Client: A glutamate on a helix of my target is touched by an arginine, a tyrosine and an isoleucine of my nanobody. The target is ATP phosphoribosyltransferase from Leptospira biflexa serovar Patoc, possibly just one domain of it.

Target sequence: MLTLALPKGRLAEETALLLLSKGWLKNLPSEGSKELTYVSEDKRIRLLFVRSQDVCTYVEEAAADVGIVGWDIIREGGFDLIAPVDLKLGACRLSLASFPDFDLFAKRSKVRVATKYPNLTREYFFSKGISCEIIKLYGSIELAPIVGLSDCIVDLVSTGGTLKANGLKEFESILFSTARLVSNRSSFYHKHAELRSLIESLEN

Starting nanobody: QLQLVESGGGLVQAGGSLRLSCTASGSIFAIGWFRQGPGKEREFVAYIIVDTGRTYYADSVKGRFTISRDNAKNTLYLQMNSLKSEDTAVYYCAAIPDDPDSREVWGKGTRVTVSS

The predicted pose of the binder on its target:
Amino acid sequence: MLTLALPKGRLAEETALLLLSKGWLKNLPSEGSKELTYVSEDKRIRLLFVRSQDVCTYVEEAAADVGIVGWDIIREGGFDLIAPVDLKLGACRLSLASFPDFDLFAKRSKVRVATKYPNLTREYFFSKGISCEIIKLYGSIELAPIVGLSDCIVDLVSTGGTLKANGLKEFESILFSTARLVSNRSSFYHKHAELRSLIESLEN
Amino acid sequence: QLQLVESGGGLVQAGGSLRLSCTASGSIFAIGWFRQGPGKEREFVAYIIVDTGRTYYADSVKGRFTISRDNAKNTLYLQMNSLKSEDTAVYYCAAIPDDPDSREVWGKGTRVTVSS
Repeated sequence: MLTLALPKGRLAEETALLLLSKGWLKNLPSEGSKELTYVSEDKRIRLLFVRSQDVCTYVEEAAADVGIVGWDIIREGGFDLIAPVDLKLGACRLSLASFPDFDLFAKRSKVRVATKYPNLTREYFFSKGISCEIIKLYGSIELAPIVGLSDCIVDLVSTGGTLKANGLKEFESILFSTARLVSNRSSFYHKHAELRSLIESLEN
Repeated sequence: QLQLVESGGGLVQAGGSLRLSCTASGSIFAIGWFRQGPGKEREFVAYIIVDTGRTYYADSVKGRFTISRDNAKNTLYLQMNSLKSEDTAVYYCAAIPDDPDSREVWGKGTRVTVSS
């Protein structure tokens, strides 16, 4: 039996539909904040519903054999994981955003940047030669420039609707992200046949 | 409250075609079809993700069935071609609402009979 860590939300829902279409599931799991696990009817796969930021930890610590997680999270965290499949799901981009009058290259002291992605943000600003002060937030990143906590944000953008609703503009894409299948080295070695079967199903 | 109403079921000869419809009354993340044949467990047929248009098909229907949606009418279609006796089933529309705390919703089903 393979244990798969899924990030709660739309990515977990779409991954469940993909598994359903490939015959790994016969029914949609009930996804809610209350149900944490689901075992397939044939017991080939067990799903764990976790926060997206925790998926890589569950896999790296071998609490799960595999996980589904955005490229953005893999790149931010520097985890020791194998990533054999791009699922091409959950497409989004990590972008610099602020109010329309923001000027990244304006002369000054440090730029204050609110983000959930401090490492990718430091890399971006370093590549631009711009000093920044990172303000790490766990959510509601768009609020930071509105209340004067930061000059800009680095955050995930899908359609741009949330930025527009808050009077913000996207200035530059830093990273394009899709969901990846990840595995730890132990599970990749010891459960290779089962894992290969799953990988081949998800590559289509 | 999200409600689903199927239509378009009926009797058709093997090799024939039929189109099912499902009208939804609310905001949807994903919508699709399941079916239950006589003496069989309910099985997945096809799904579409509303925002992206991405589609998923069971292997047994790939190349014969096409799922599509009319956004203006909030209506889902299943075009079924090259029908086989194995396609005889009650077809259920099912949807995942746009509200992440809401459970999937099911229609009452529409009967499809494929005669030889």

Consultant: That is target Glu14, numbering each chain sequentially rather than by an antibody scheme. Every structure and binding effect here is computed, not measured. Binder Arg54 forms a salt bridge with Glu14, Tyr56 hydrogen-bonds to it, and Ile49 rests against it. Nearby, binder Phe34, Phe44 and Tyr47 cover target Leu17 and Leu20, while binder Asp98 pairs with target Arg10.

Client: What does methionine in place of binder Tyr56 do in the first round?

Consultant: Predicted affinity is far lower. Besides bonding to Glu14, the tyrosine lies across target Leu17, Leu18 and Ser21. Methionine has neither the hydroxyl nor the flat ring, which may be why no reliable binding mode emerges. The starting sequence remains the working design.

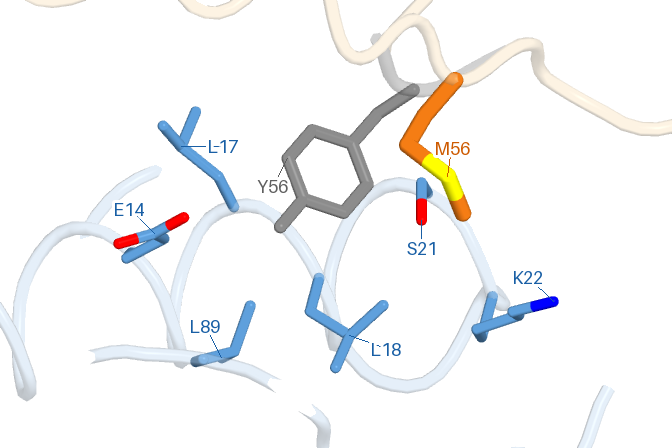
Methionine in place of binder Tyr56, with the old side chain gray, the new one orange, and target residues including Glu14, Leu17 and Leu18 blue. Here and below, any dashes link polar atoms that lie close in one sampled model; the text goes by what most predictions agree on, which may be fewer bonds.

Client: And aspartate in place of binder Phe29, with methionine in place of Arg54?

Consultant: That design is far less likely to bind, by the model, and cannot be placed with confidence. Phe29 ordinarily leans on target Arg10 and Glu13, while Arg54 reaches Glu14, Leu89 and the Lys88 backbone. Losing either set of contacts could be responsible.

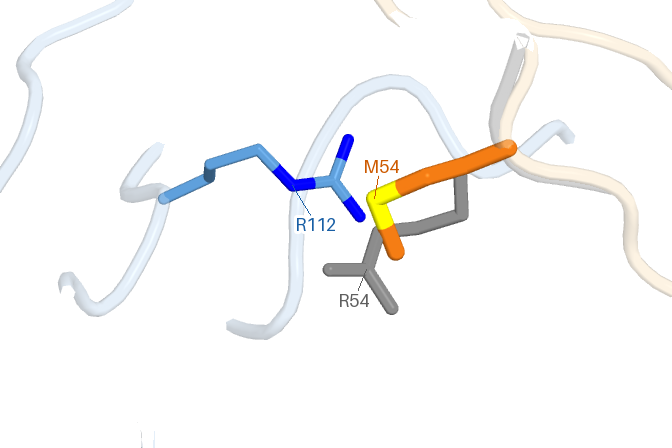
Methionine in place of binder Arg54, with the binders overlaid near target Arg112.

Client: What about threonine in place of binder Ala30 and arginine in place of Ile96?

Consultant: The pair is predicted to be harmful. Ala30 only grazes target Leu17, and Ile96 brushes Arg10, Glu13, Leu17 and Leu28. Larger or more polar groups may fit poorly by those leucines, but the new placement is too uncertain to tell.

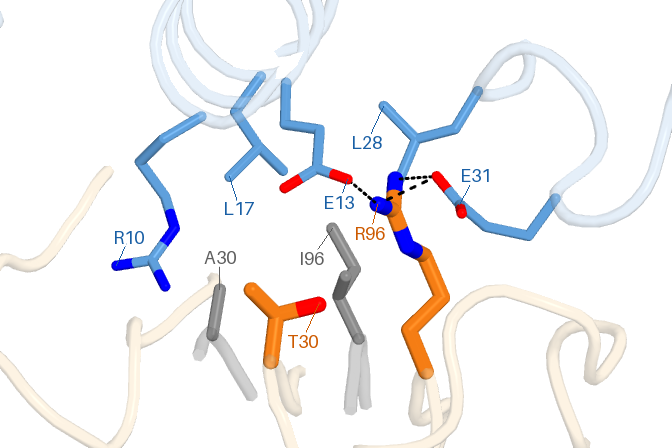
Arginine in place of binder Ile96 and threonine in place of Ala30, near target Glu13, Leu17 and Leu28.

Client: How does leucine in place of binder Tyr56 fare with tryptophan in place of Asp98?

Consultant: It is far inferior by the score, with no trustworthy structure. Leucine, like methionine, cannot keep tyrosine's hydrogen bond to target Glu14, and tryptophan cannot keep the salt bridge to Arg10. Their shares of the loss are unknown.

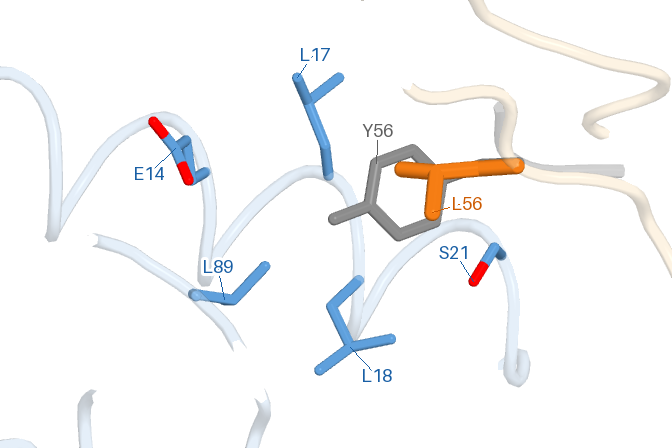
Leucine in place of binder Tyr56, beside target Glu14, Leu17, Leu18 and Ser21.

Client: What happens with lysine in place of binder Glu104?

Consultant: Predicted affinity is lower. The glutamate hardly reaches target Leu28, whereas lysine settles against it and hydrogen-bonds to the Pro29 and Ser30 backbone. Other contacts form too, but binder Tyr56 loses its hold on target Glu14 and Leu17. The gains on this loop apparently fail to repay the losses on the helix.

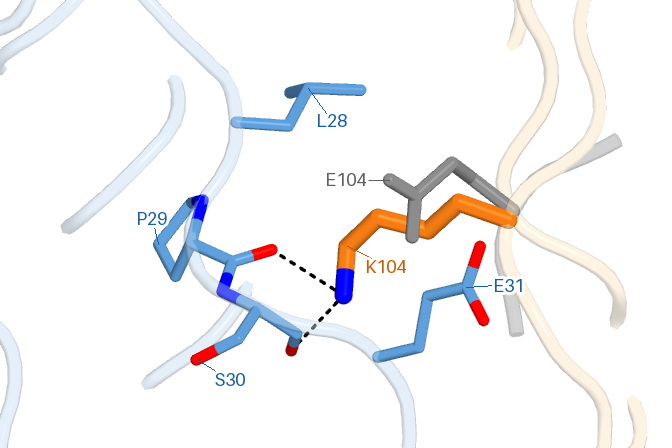
Lysine in place of binder Glu104, beside target Leu28, Pro29, Ser30 and Glu31.

Client: And tyrosine in place of binder Phe29, plus arginine in place of Ile49?

Consultant: Together they are predicted to be very damaging, and the model finds no convincing arrangement. The original residues touch target Arg10, Glu13 and Glu14. Arginine might crowd binder Arg54 at Glu14, though the added hydroxyl at position 29 could also be at fault.

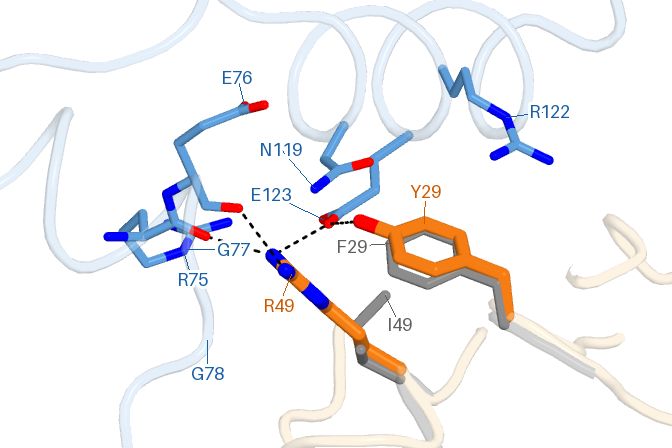
Arginine in place of binder Ile49 and tyrosine in place of Phe29, overlaid near target Arg75, Glu76 and Glu123.

Client: What about glutamine in place of both binder Asp99 and Pro100?

Consultant: This is predicted to be tolerated, with about the same result as before. Old and new residues alike only skim target Arg10 and, from position 100, Glu31, so there seems little to lose. Some contacts shift elsewhere, and the working design is still the original.

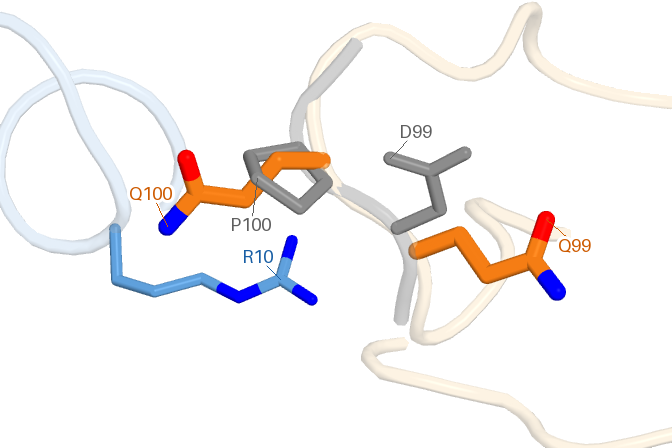
Glutamine in place of binder Asp99 and Pro100, near target Arg10.

Client: What comes of valine in place of binder Ile49 and phenylalanine in place of Ser102?

Consultant: Predicted affinity is higher, and both replacements enter the working design. Valine keeps the contact with target Glu14. Serine has no steady partner, whereas phenylalanine lies against target Glu13 and Pro29. A ring spanning helix and loop is a plausible cause, although this round does not separate the two replacements.

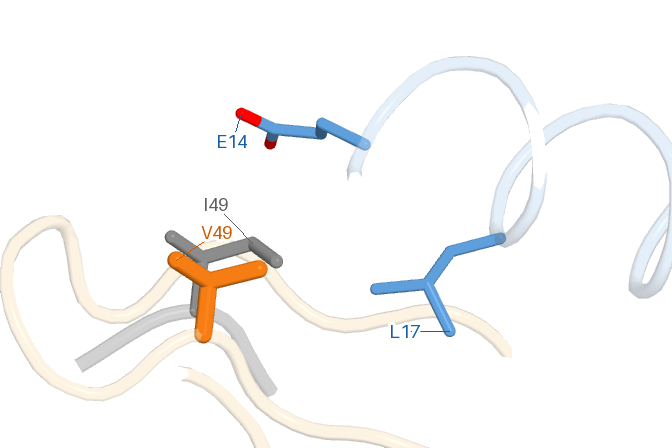
Valine in place of binder Ile49, beside target Glu14 and Leu17.

Client: And tryptophan in place of binder Arg54?

Consultant: By the model, that nanobody is far less likely to bind. Arginine's links to target Glu14, Lys88 and Leu89 vanish, and the binder sits differently, with tryptophan against target Arg75. Bulk seems no substitute for a charged hydrogen-bond donor, so Arg54 stays.

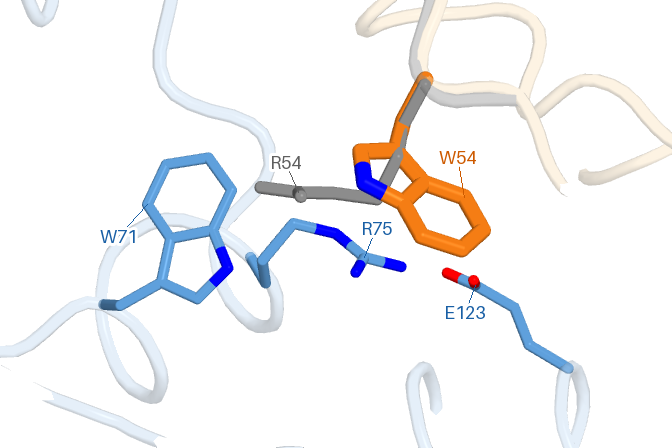
Tryptophan in place of binder Arg54, overlaid near target Trp71, Arg75 and Glu123.

Client: How about leucine in place of binder Ile96?

Consultant: It is predicted to be advantageous and is carried forward. In the working design, isoleucine touches target Leu17 and Leu28; leucine keeps both and adds Glu13. Binder Pro100 also meets target Gly9, and binder Phe102 gains target Ala12 and a backbone hydrogen bond to Glu13. Moving the side chain's branch point may let the whole binder loop seat more closely.

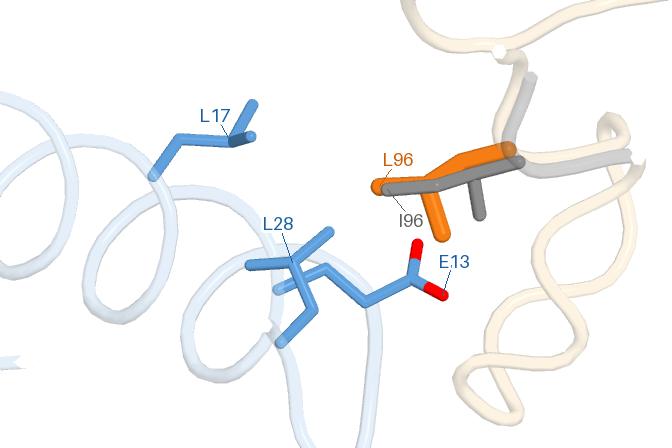
Leucine in place of binder Ile96, among target Glu13, Leu17 and Leu28.

Client: What about lysine in place of binder Val49, with histidine in place of Phe102?

Consultant: Predicted affinity is much lower. The binder shifts, and lysine pairs with target Glu123 instead of Glu14. Histidine merely brushes target Arg122, abandoning phenylalanine's niche among target Ala12, Glu13, Ala16, Pro29 and Phe49. Either polar replacement could drive the move.

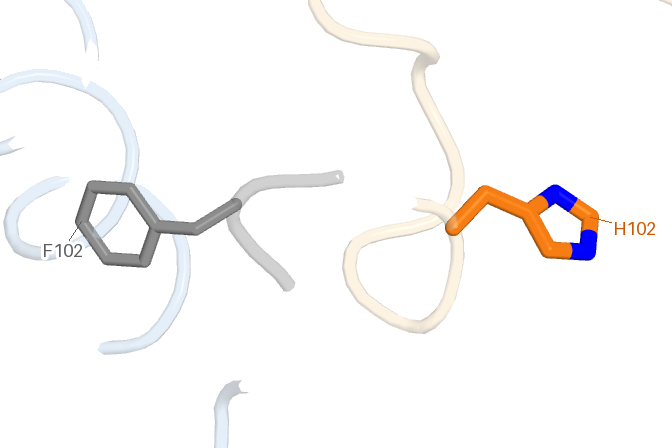
Histidine in place of binder Phe102, with the binders overlaid.

Client: And leucine in place of binder Tyr47, with isoleucine in place of Phe102?

Consultant: The result is far inferior by the score. Leucine retains target Leu17 but loses Leu28, and isoleucine leaves the niche, scarcely reaching Ser30. The salt bridge from binder Glu41 to target Lys26 also goes. Hydrophobicity alone seems insufficient at one or both aromatic positions.

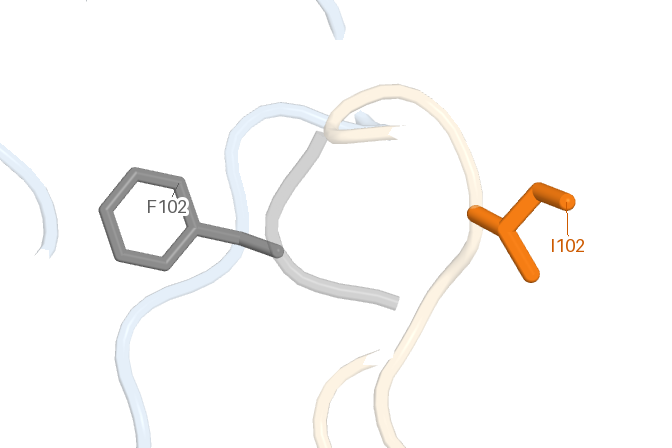
Isoleucine in place of binder Phe102, with the binders overlaid.

Client: What does aspartate in place of binder Arg54 do?

Consultant: It is predicted to be very harmful, leaving no dependable placement. A short, negative side chain would be expected to repel target Glu14 and fall short of Lys88. Like methionine and tryptophan, it cannot supply arginine's salt bridge.

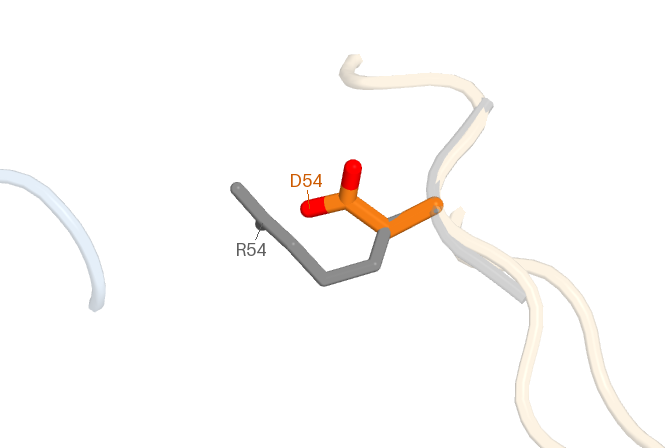
Aspartate in place of binder Arg54, with the binders overlaid.

Client: And lysine in place of binder Asp99?

Consultant: This replacement is predicted to be helpful and joins the working design. Aspartate grazes target Glu13, and lysine only grazes Arg10 and Glu13, so the contacts do not explain the gain. A better charge match to the helix's glutamates is one possibility.

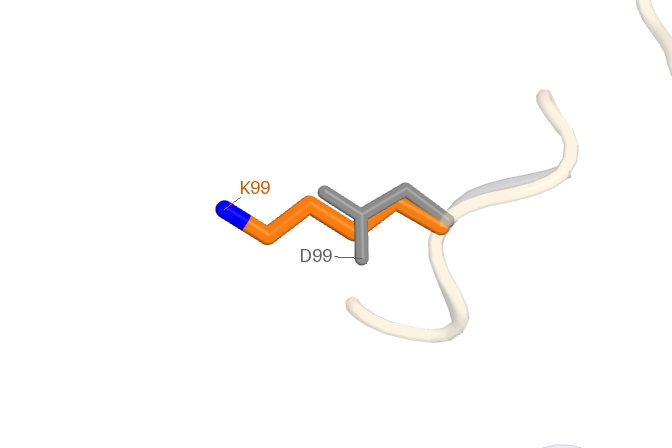
Lysine in place of binder Asp99.

Client: What about glycine in place of binder Phe102?

Consultant: Predicted affinity is far lower, so phenylalanine stays. Glycine makes a backbone hydrogen bond to target Glu31 but vacates the niche. Binder Phe29 and Leu96 also lose target Glu13, and binder Pro100 loses target Gly9. This round isolates position 102 and suggests that its ring steadies the surrounding contacts.

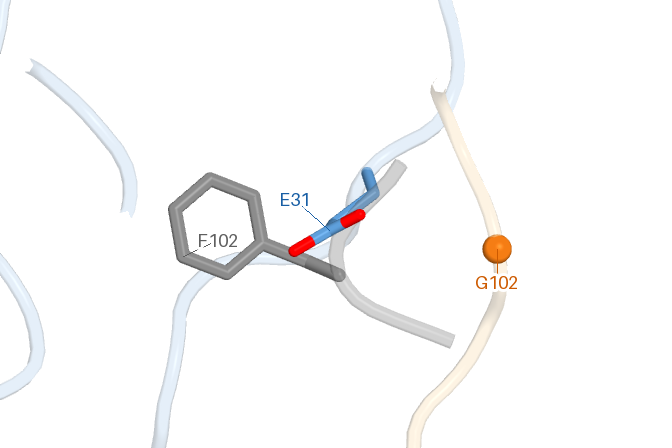
Glycine in place of binder Phe102, overlaid near target Glu31.

Client: Which design is best overall?

Consultant: The one carrying Val49, Leu96, Lys99 and Phe102. It is far superior to the start by the score, and its interface is predicted with confidence.

Its sequence: QLQLVESGGGLVQAGGSLRLSCTASGSIFAIGWFRQGPGKEREFVAYIVVDTGRTYYADSVKGRFTISRDNAKNTLYLQMNSLKSEDTAVYYCAALPDKPDFREVWGKGTRVTVSS

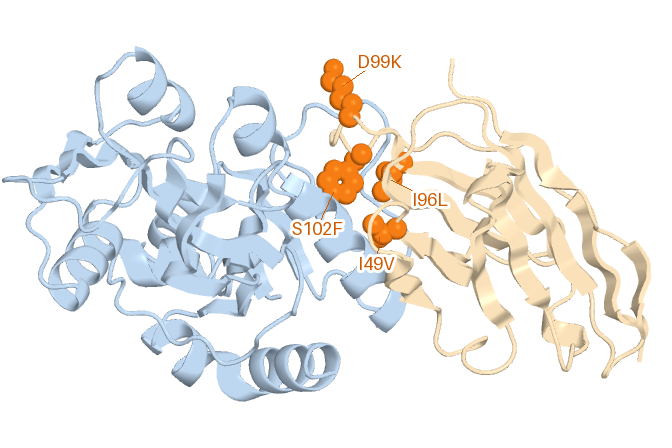
The whole final complex, with the target pale blue, the binder pale orange, and side chains that differ from the start as orange spheres.

Client: So what does this target want from a binder?

Consultant: The predictions favor binder Arg54 for its salt bridge to target Glu14, Tyr56 for its hydroxyl and ring, and a compact hydrophobic residue at 49. Between the target's helix and the following loop, they favor phenylalanine at binder position 102 and leucine at 96, with lysine at the fringe at 99. Binder Phe29, Tyr47 and Asp98 look worth keeping, though each is changed only alongside another residue.

They disfavor removing the positive charge at 54, giving up the ring at 56 or 102, and gaining loop contacts at the expense of the helix. Less certainly, they also argue against long, charged side chains at 49 and 96.